Mutating a minibinder against a Dabb family protein

The target is a Dabb family protein from Pseudomonadota, possibly a single domain of it. The site spans helices, strands and loops, and mixes exposed hydrophobic side chains with several arginines.

Target sequence: MSGPIRHIVMWRLRGDTPQERAAARAKVKFAFEGLRGLIDGLSHIEIGVDFSDVDYACDVVLVSEFTDRAALEAYATHPEHLRVRQELADLRIARFQVDYHAGEEPPALAGSQPHRRREVVAGE

Starting minibinder, 85 residues: SRAERLRRQVYRELRAVIRHTRSPRLRRALAAAIPRLMRRVRAAGDDSAVLKDIIANLEALDRAVRRGASDAESEGKLQNVLYPD

Modelled complex:
Amino acid sequence: MSGPIRHIVMWRLRGDTPQERAAARAKVKFAFEGLRGLIDGLSHIEIGVDFSDVDYACDVVLVSEFTDRAALEAYATHPEHLRVRQELADLRIARFQVDYHAGEEPPALAGSQPHRRREVVAGE
Amino acid sequence: SRAERLRRQVYRELRAVIRHTRSPRLRRALAAAIPRLMRRVRAAGDDSAVLKDIIANLEALDRAVRRGASDAESEGKLQNVLYPD
Repeated sequence: MSGPIRHIVMWRLRGDTPQERAAARAKVKFAFEGLRGLIDGLSHIEIGVDFSDVDYACDVVLVSEFTDRAALEAYATHPEHLRVRQELADLRIARFQVDYHAGEEPPALAGSQPHRRREVVAGE
Repeated sequence: SRAERLRRQVYRELRAVIRHTRSPRLRRALAAAIPRLMRRVRAAGDDSAVLKDIIANLEALDRAVRRGASDAESEGKLQNVLYPD
């Protein structure tokens, strides 16, 4: 069957000054990572904070993993998750999301060799 | 019941957002969102925590609209009313 589910969500956050934006980023990180260990089937949870500061970047990314679809569905209405949503309701001003199964490849890539050449990060 | 009171509060908050919206773009987005919101309210049944989540996010949307937030910000908050994280 399919691998565990990766639930990835990015947000832009409200904040008029750099200090307000930094505080908002920290608040989101502590609130979501505080769910670690509290929700059955939530096997990984992390909030990444953007360091690039390019004008098209989001502020934070939720990187989470669920053992199966039933766990992800239960998370959607879990009281601890809903408490976090209430705490953060004013801060989140845009969201983007991808849910996928870990380790799954598109059919067109299933027969491809697994290793890419080493990528050189150009200053573009 | 408690759930009935909370459902009435959902409707009051939705009406408040609609009343305070001046943007034609946001008004269209709100109108388009009503079926999805009603599905979420029905799916919640008597689950007070879900109904309170809807209310809290409608209140945050209403605050954003009243302070003159951009359409993009307000539409983002509308997404939070319609969908959990």

All structures and binding changes here come from computation, and none has been checked by experiment.

At the start, binder helix 3 lies along the target's helical surface, with D53 and R63 forming salt bridges to target R85 and D90, respectively. Helix 4 reaches target D90, R92, I93 and R95. The binder's last residue, D85, sits against target W11, F32 and H81 and pairs with target R85, R92 and R95. Each round mutates the baseline, the best design so far, and is compared with it.

1. The binder is modified through R66->Q, and its predicted affinity holds steady. Neither side chain makes a lasting target contact from this helix 3 position, so the charge appears to matter little. The starting design remains the baseline.

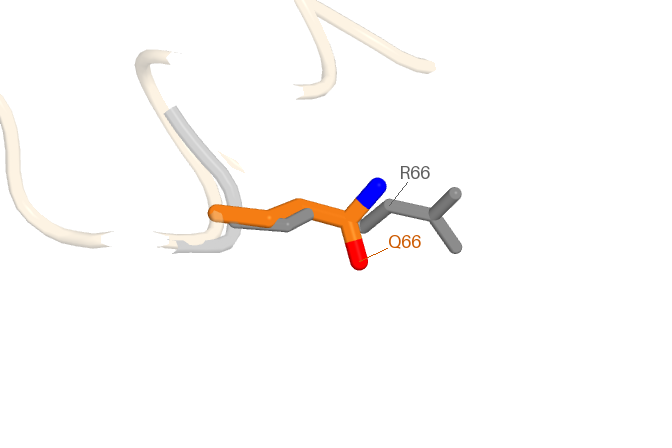
R66->Q, with no target residue near enough to draw; close-ups show the old side chain in gray, the new in orange and any target residues in blue. In every panel, a dashed line is a polar contact in that particular model; some don't hold up in repeat predictions, and the text doesn't count them.

2. Between the baseline and the A49->L variant, neither is predicted to bind better. On helix 3, alanine only grazes target L82, while leucine reaches target P79. The added hydrophobic contact brings no evident benefit, and alanine stays.

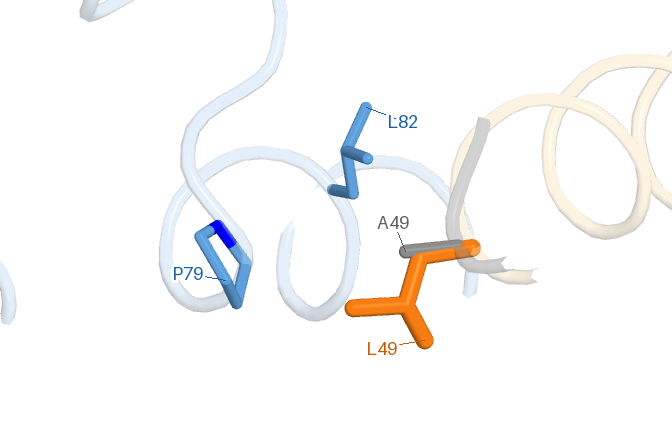
A49->L beside target P79 and L82.

3. The predicted binding call for A60->P with R63->K is a loss. Proline keeps alanine's contacts with target A89 and D90, but it lacks a backbone NH and may strain helix 3. Lysine keeps the positive charge yet loses the salt bridge to target D90. Either could be responsible, and both are discarded.

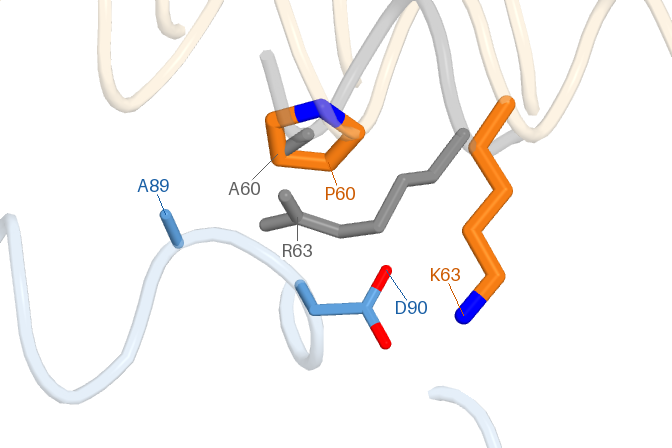
A60->P and R63->K with target A89 and D90.

4. Given R40->Y and K77->E, modelled binding drops. Tyrosine on helix 2 removes a positive charge near target R85 but finds no stable contact. On helix 4, glutamate gains a salt bridge to target R14 while giving up lysine's hydrogen bonds to the backbone of target D90 and R92. Helix 3 also loses packing against target Q86, A89 and R14. The two effects cannot be separated, and neither mutation is kept.

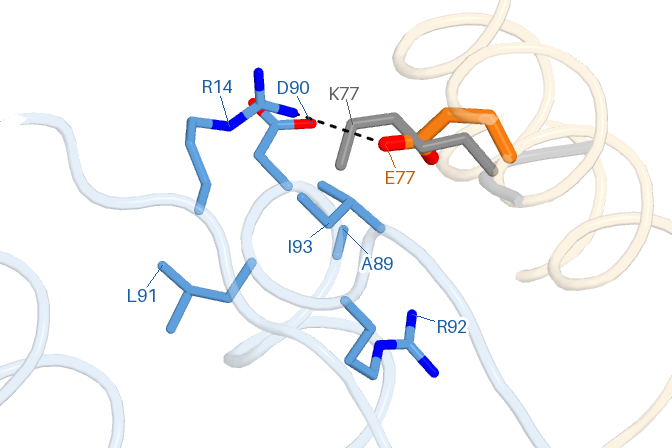
K77->E among target R14, D90, R92 and I93.

5. With N57->Q, the binder's predicted affinity rises. Asparagine on helix 3 only skims target R85, A89 and R92. Glutamine rests against target R85 and hydrogen-bonds to its backbone, so the extra methylene probably gives the amide the reach it lacked. Q57 enters the baseline.

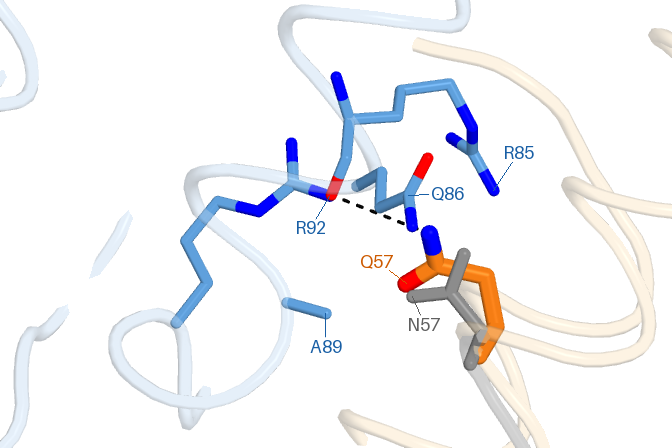
N57->Q with target R85, Q86, A89 and R92.

6. Of the new baseline and its A49->D variant, neither is the better binder in the prediction. Aspartate only brushes target P79 and L82, whose side chains offer a carboxylate no partner. The position seems peripheral enough to tolerate a charge, and the baseline stands.

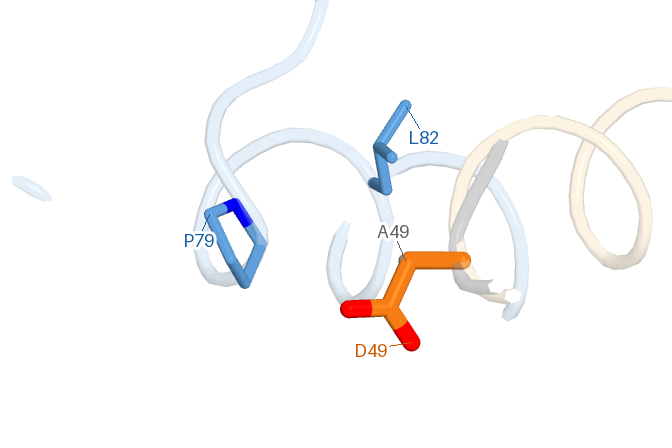
A49->D near target P79 and L82.

7. The computed call for A49->F with Y83->D is a gain in binding. Phenylalanine lies against target P79. In the binder's tail, aspartate keeps tyrosine's backbone hydrogen bonds to target R85 and R95 and brings negative charge near those arginines. The tail also resettles: binder P84 meets target R85 but loses its bond to R95, while binder D85 trades packing against target F32 and H81 for packing against R95 and a backbone hydrogen bond to H81. Since leucine reached target P79 without benefit, the tail is a plausible source of the gain, but neither mutation is tested alone. Both are carried forward.

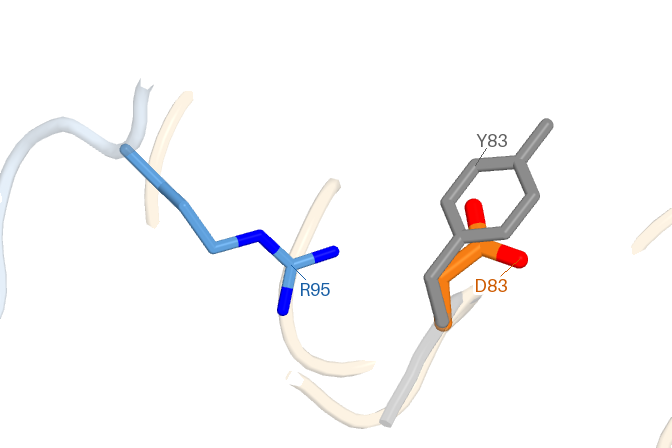
Y83->D beside target R95.

8. Predicted binding falls sharply given Q79->N and P84->N. Position 79 on helix 4 has only a glancing contact with target R95 either way. In the tail, asparagine replaces proline's packing against target A76 and R85 with a hydrogen bond to the A76 backbone, and binder D85 loses the contacts it has just gained. Proline's rigidity may hold the terminus in place, though the paired change leaves that unproven. Neither is kept.

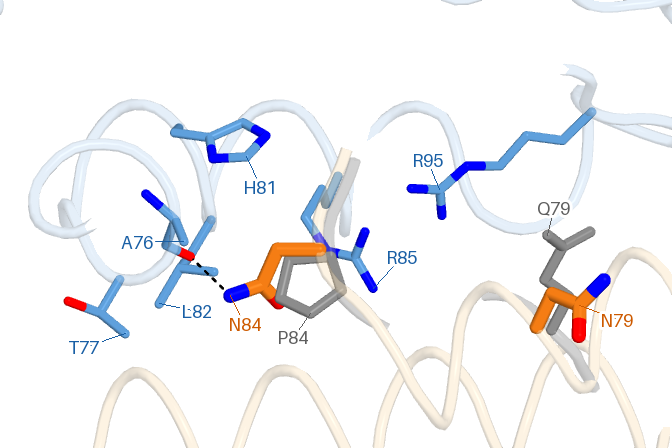
P84->N and Q79->N with target A76, H81, R85 and R95.

9. The mutation R66->Q is made again, now on the current baseline, and expected affinity is unchanged. As before, neither residue engages the target, and arginine stays.

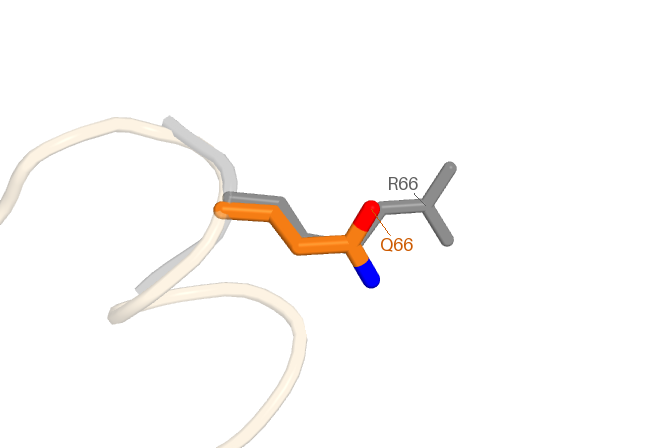
R66->Q, with no target residue close enough to show.

10. Of the baseline and the R63->F variant, the baseline is predicted to bind far better. Phenylalanine gives up the salt bridge to target D90 and scarcely reaches target R14. Binder R67 and D85 also lose their packing against target R14 and R95, respectively. This single mutation suggests that the arginine's bridge is important, consistent with round 3, where lysine also fails to hold it. R63 stays.

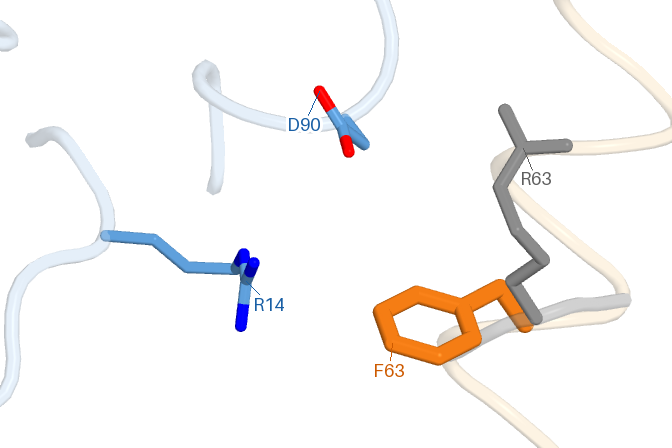
R63->F with target R14 and D90.

11. The call for A56->V with R67->Y, both on helix 3, is a large loss in predicted binding. Valine contacts target Q86 as alanine does, but its branched side chain is less suited to a helix. Tyrosine relieves the like-charge pairing with target R14, yet loses that contact altogether. Either the helix penalty or the lost packing could matter, and both mutations are dropped.

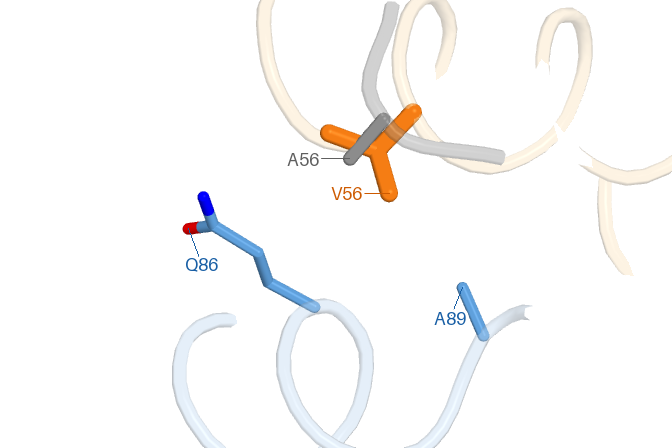
A56->V beside target Q86 and A89.

12. Given D83->V, computed binding weakens. The backbone hydrogen bonds to target R85 and R95 survive, and valine adds side-chain contact with R95, while binder D85 shifts its packing from target R95 to F32. New hydrogen bonds even appear elsewhere. The likely inference is that negative charge serves better than hydrophobic surface beside these arginines, and D83 is retained.

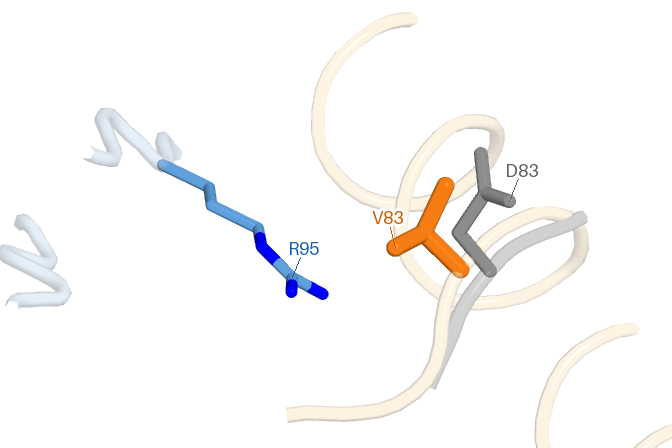
D83->V next to target R95.

13. The binder takes R40->W and D83->N, and its predicted affinity falls steeply. Tryptophan reaches target T77, and asparagine preserves the backbone hydrogen bonds without the charge. The tail loosens: binder P84 leaves target R85, and binder D85 loses its contact with target W11 and its bond to H81. This fits a preference for an acid at position 83, although the bulky tryptophan may contribute. The baseline is unchanged.

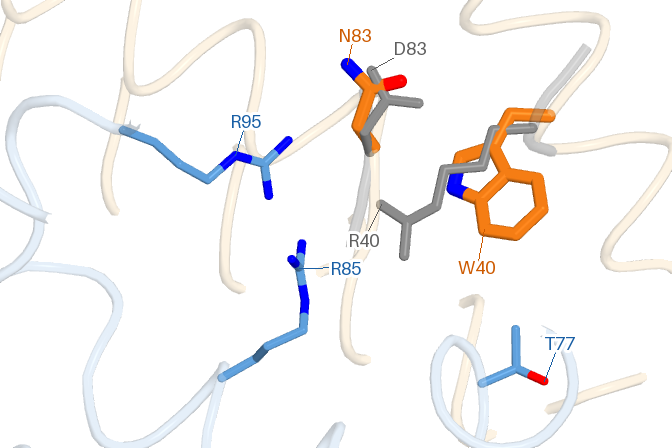
D83->N and R40->W with target T77, R85 and R95.

14. Between the baseline and the variant with A72->L and E73->I, the prediction strongly favors the baseline, which is kept. On helix 4, position 72 still only grazes target I93, and position 73 still rests against it, so these contacts do not explain the loss. Binder R67 does lose its packing with target R14, and removing a glutamate near those positive charges may be costly.

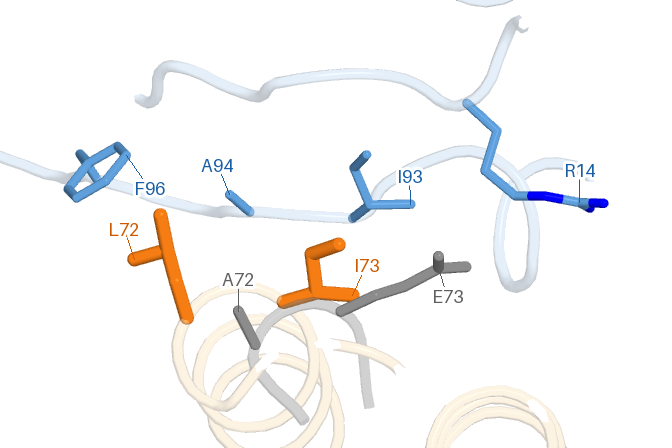
E73->I and A72->L with target R14, I93, A94 and F96.

15. The modelled binding call for A43->R is no change. This helix 2 position has no persistent contact with the target as either residue, and the mutation is not adopted.

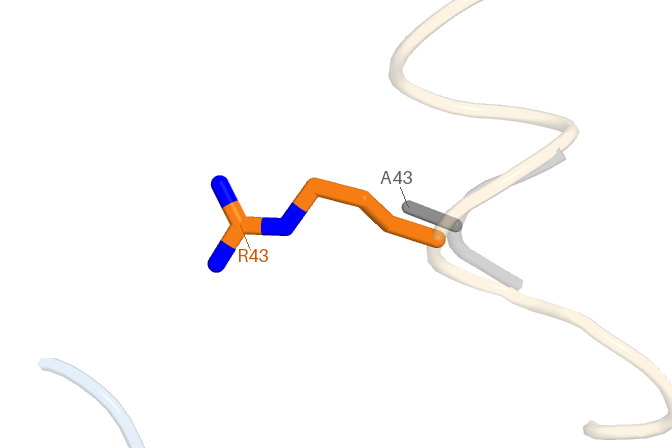
A43->R, with no target residue within drawing range.

16. Given A72->R, predicted binding stays level. Arginine, like alanine, makes only marginal contact with target I93, and alanine is kept. Tolerance of so large a residue hints that E73->I is the costlier change in round 14, though leucine could behave differently.

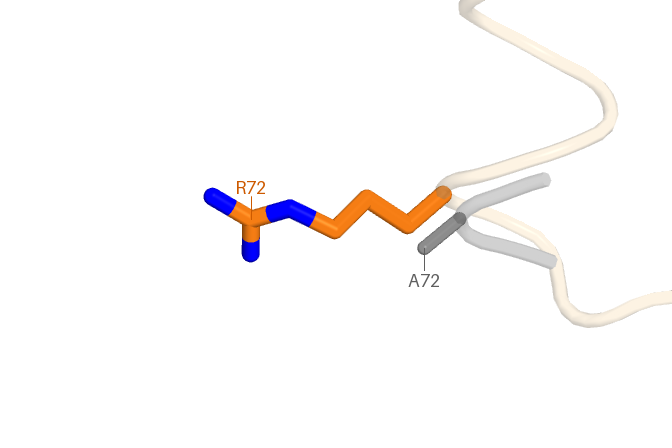
A72->R, with no target residue near enough to appear.

17. The binder is modified through K77->I, and its predicted affinity rises. Lysine on helix 4 hydrogen-bonds to the backbone of target A89, D90 and R92, whereas isoleucine settles against target I93. New hydrogen bonds link binder Q79 to target R95, binder N80 to the backbone of target R92, and binder D85 to target H81. A hydrophobic contact, with less positive charge near the target's arginines, probably outweighs the lost bonds. Glutamate also removes that positive charge in round 4, but does not make the I93 contact. I77 is kept.

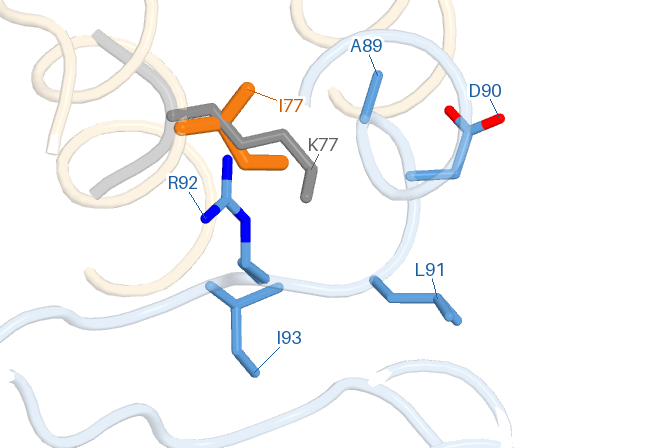
K77->I among target A89, D90, R92 and I93.

The best design combines A49->F, N57->Q, K77->I and Y83->D. It is predicted to bind far better than the start, and its interface is modelled with confidence.

Final sequence: SRAERLRRQVYRELRAVIRHTRSPRLRRALAAAIPRLMRRVRAAGDDSFVLKDIIAQLEALDRAVRRGASDAESEGILQNVLDPD

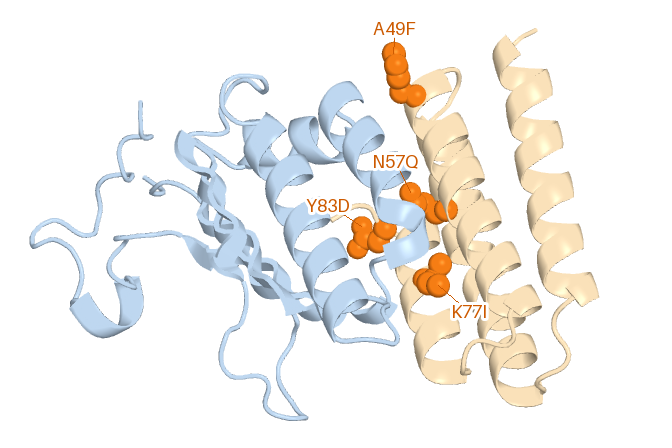
The final complex, with the target in pale blue, the binder in pale orange and the side chains that differ from the start as orange spheres.

Against this target, the predictions favor an interface carried by helix 3, helix 4 and an acidic tail. Helix 3 does best with arginine at 63 to pair with target D90 and glutamine at 57 to reach the backbone of target R85. Binder F49 covers target P79, though that position appears permissive. Helix 4 benefits from hydrophobic isoleucine at 77 against target I93, with binder E73 retained alongside. In the tail, aspartate is favored at 83, and probably proline at 84. Binder D53 and D85 supply salt bridges to the target's arginines, and binder N80 adds hydrogen bonds, but none of these is tested by mutation.

The predictions argue most directly against losing the salt bridge at binder position 63 or the charge at 83. Paired mutations also suggest caution with proline or branched residues at the small helix 3 positions 56 and 60, and with aromatic replacements for binder R40 and R67, even though both sit near like charges. The substitutions tried alone at binder positions 43, 66 and 72 offer no predicted benefit.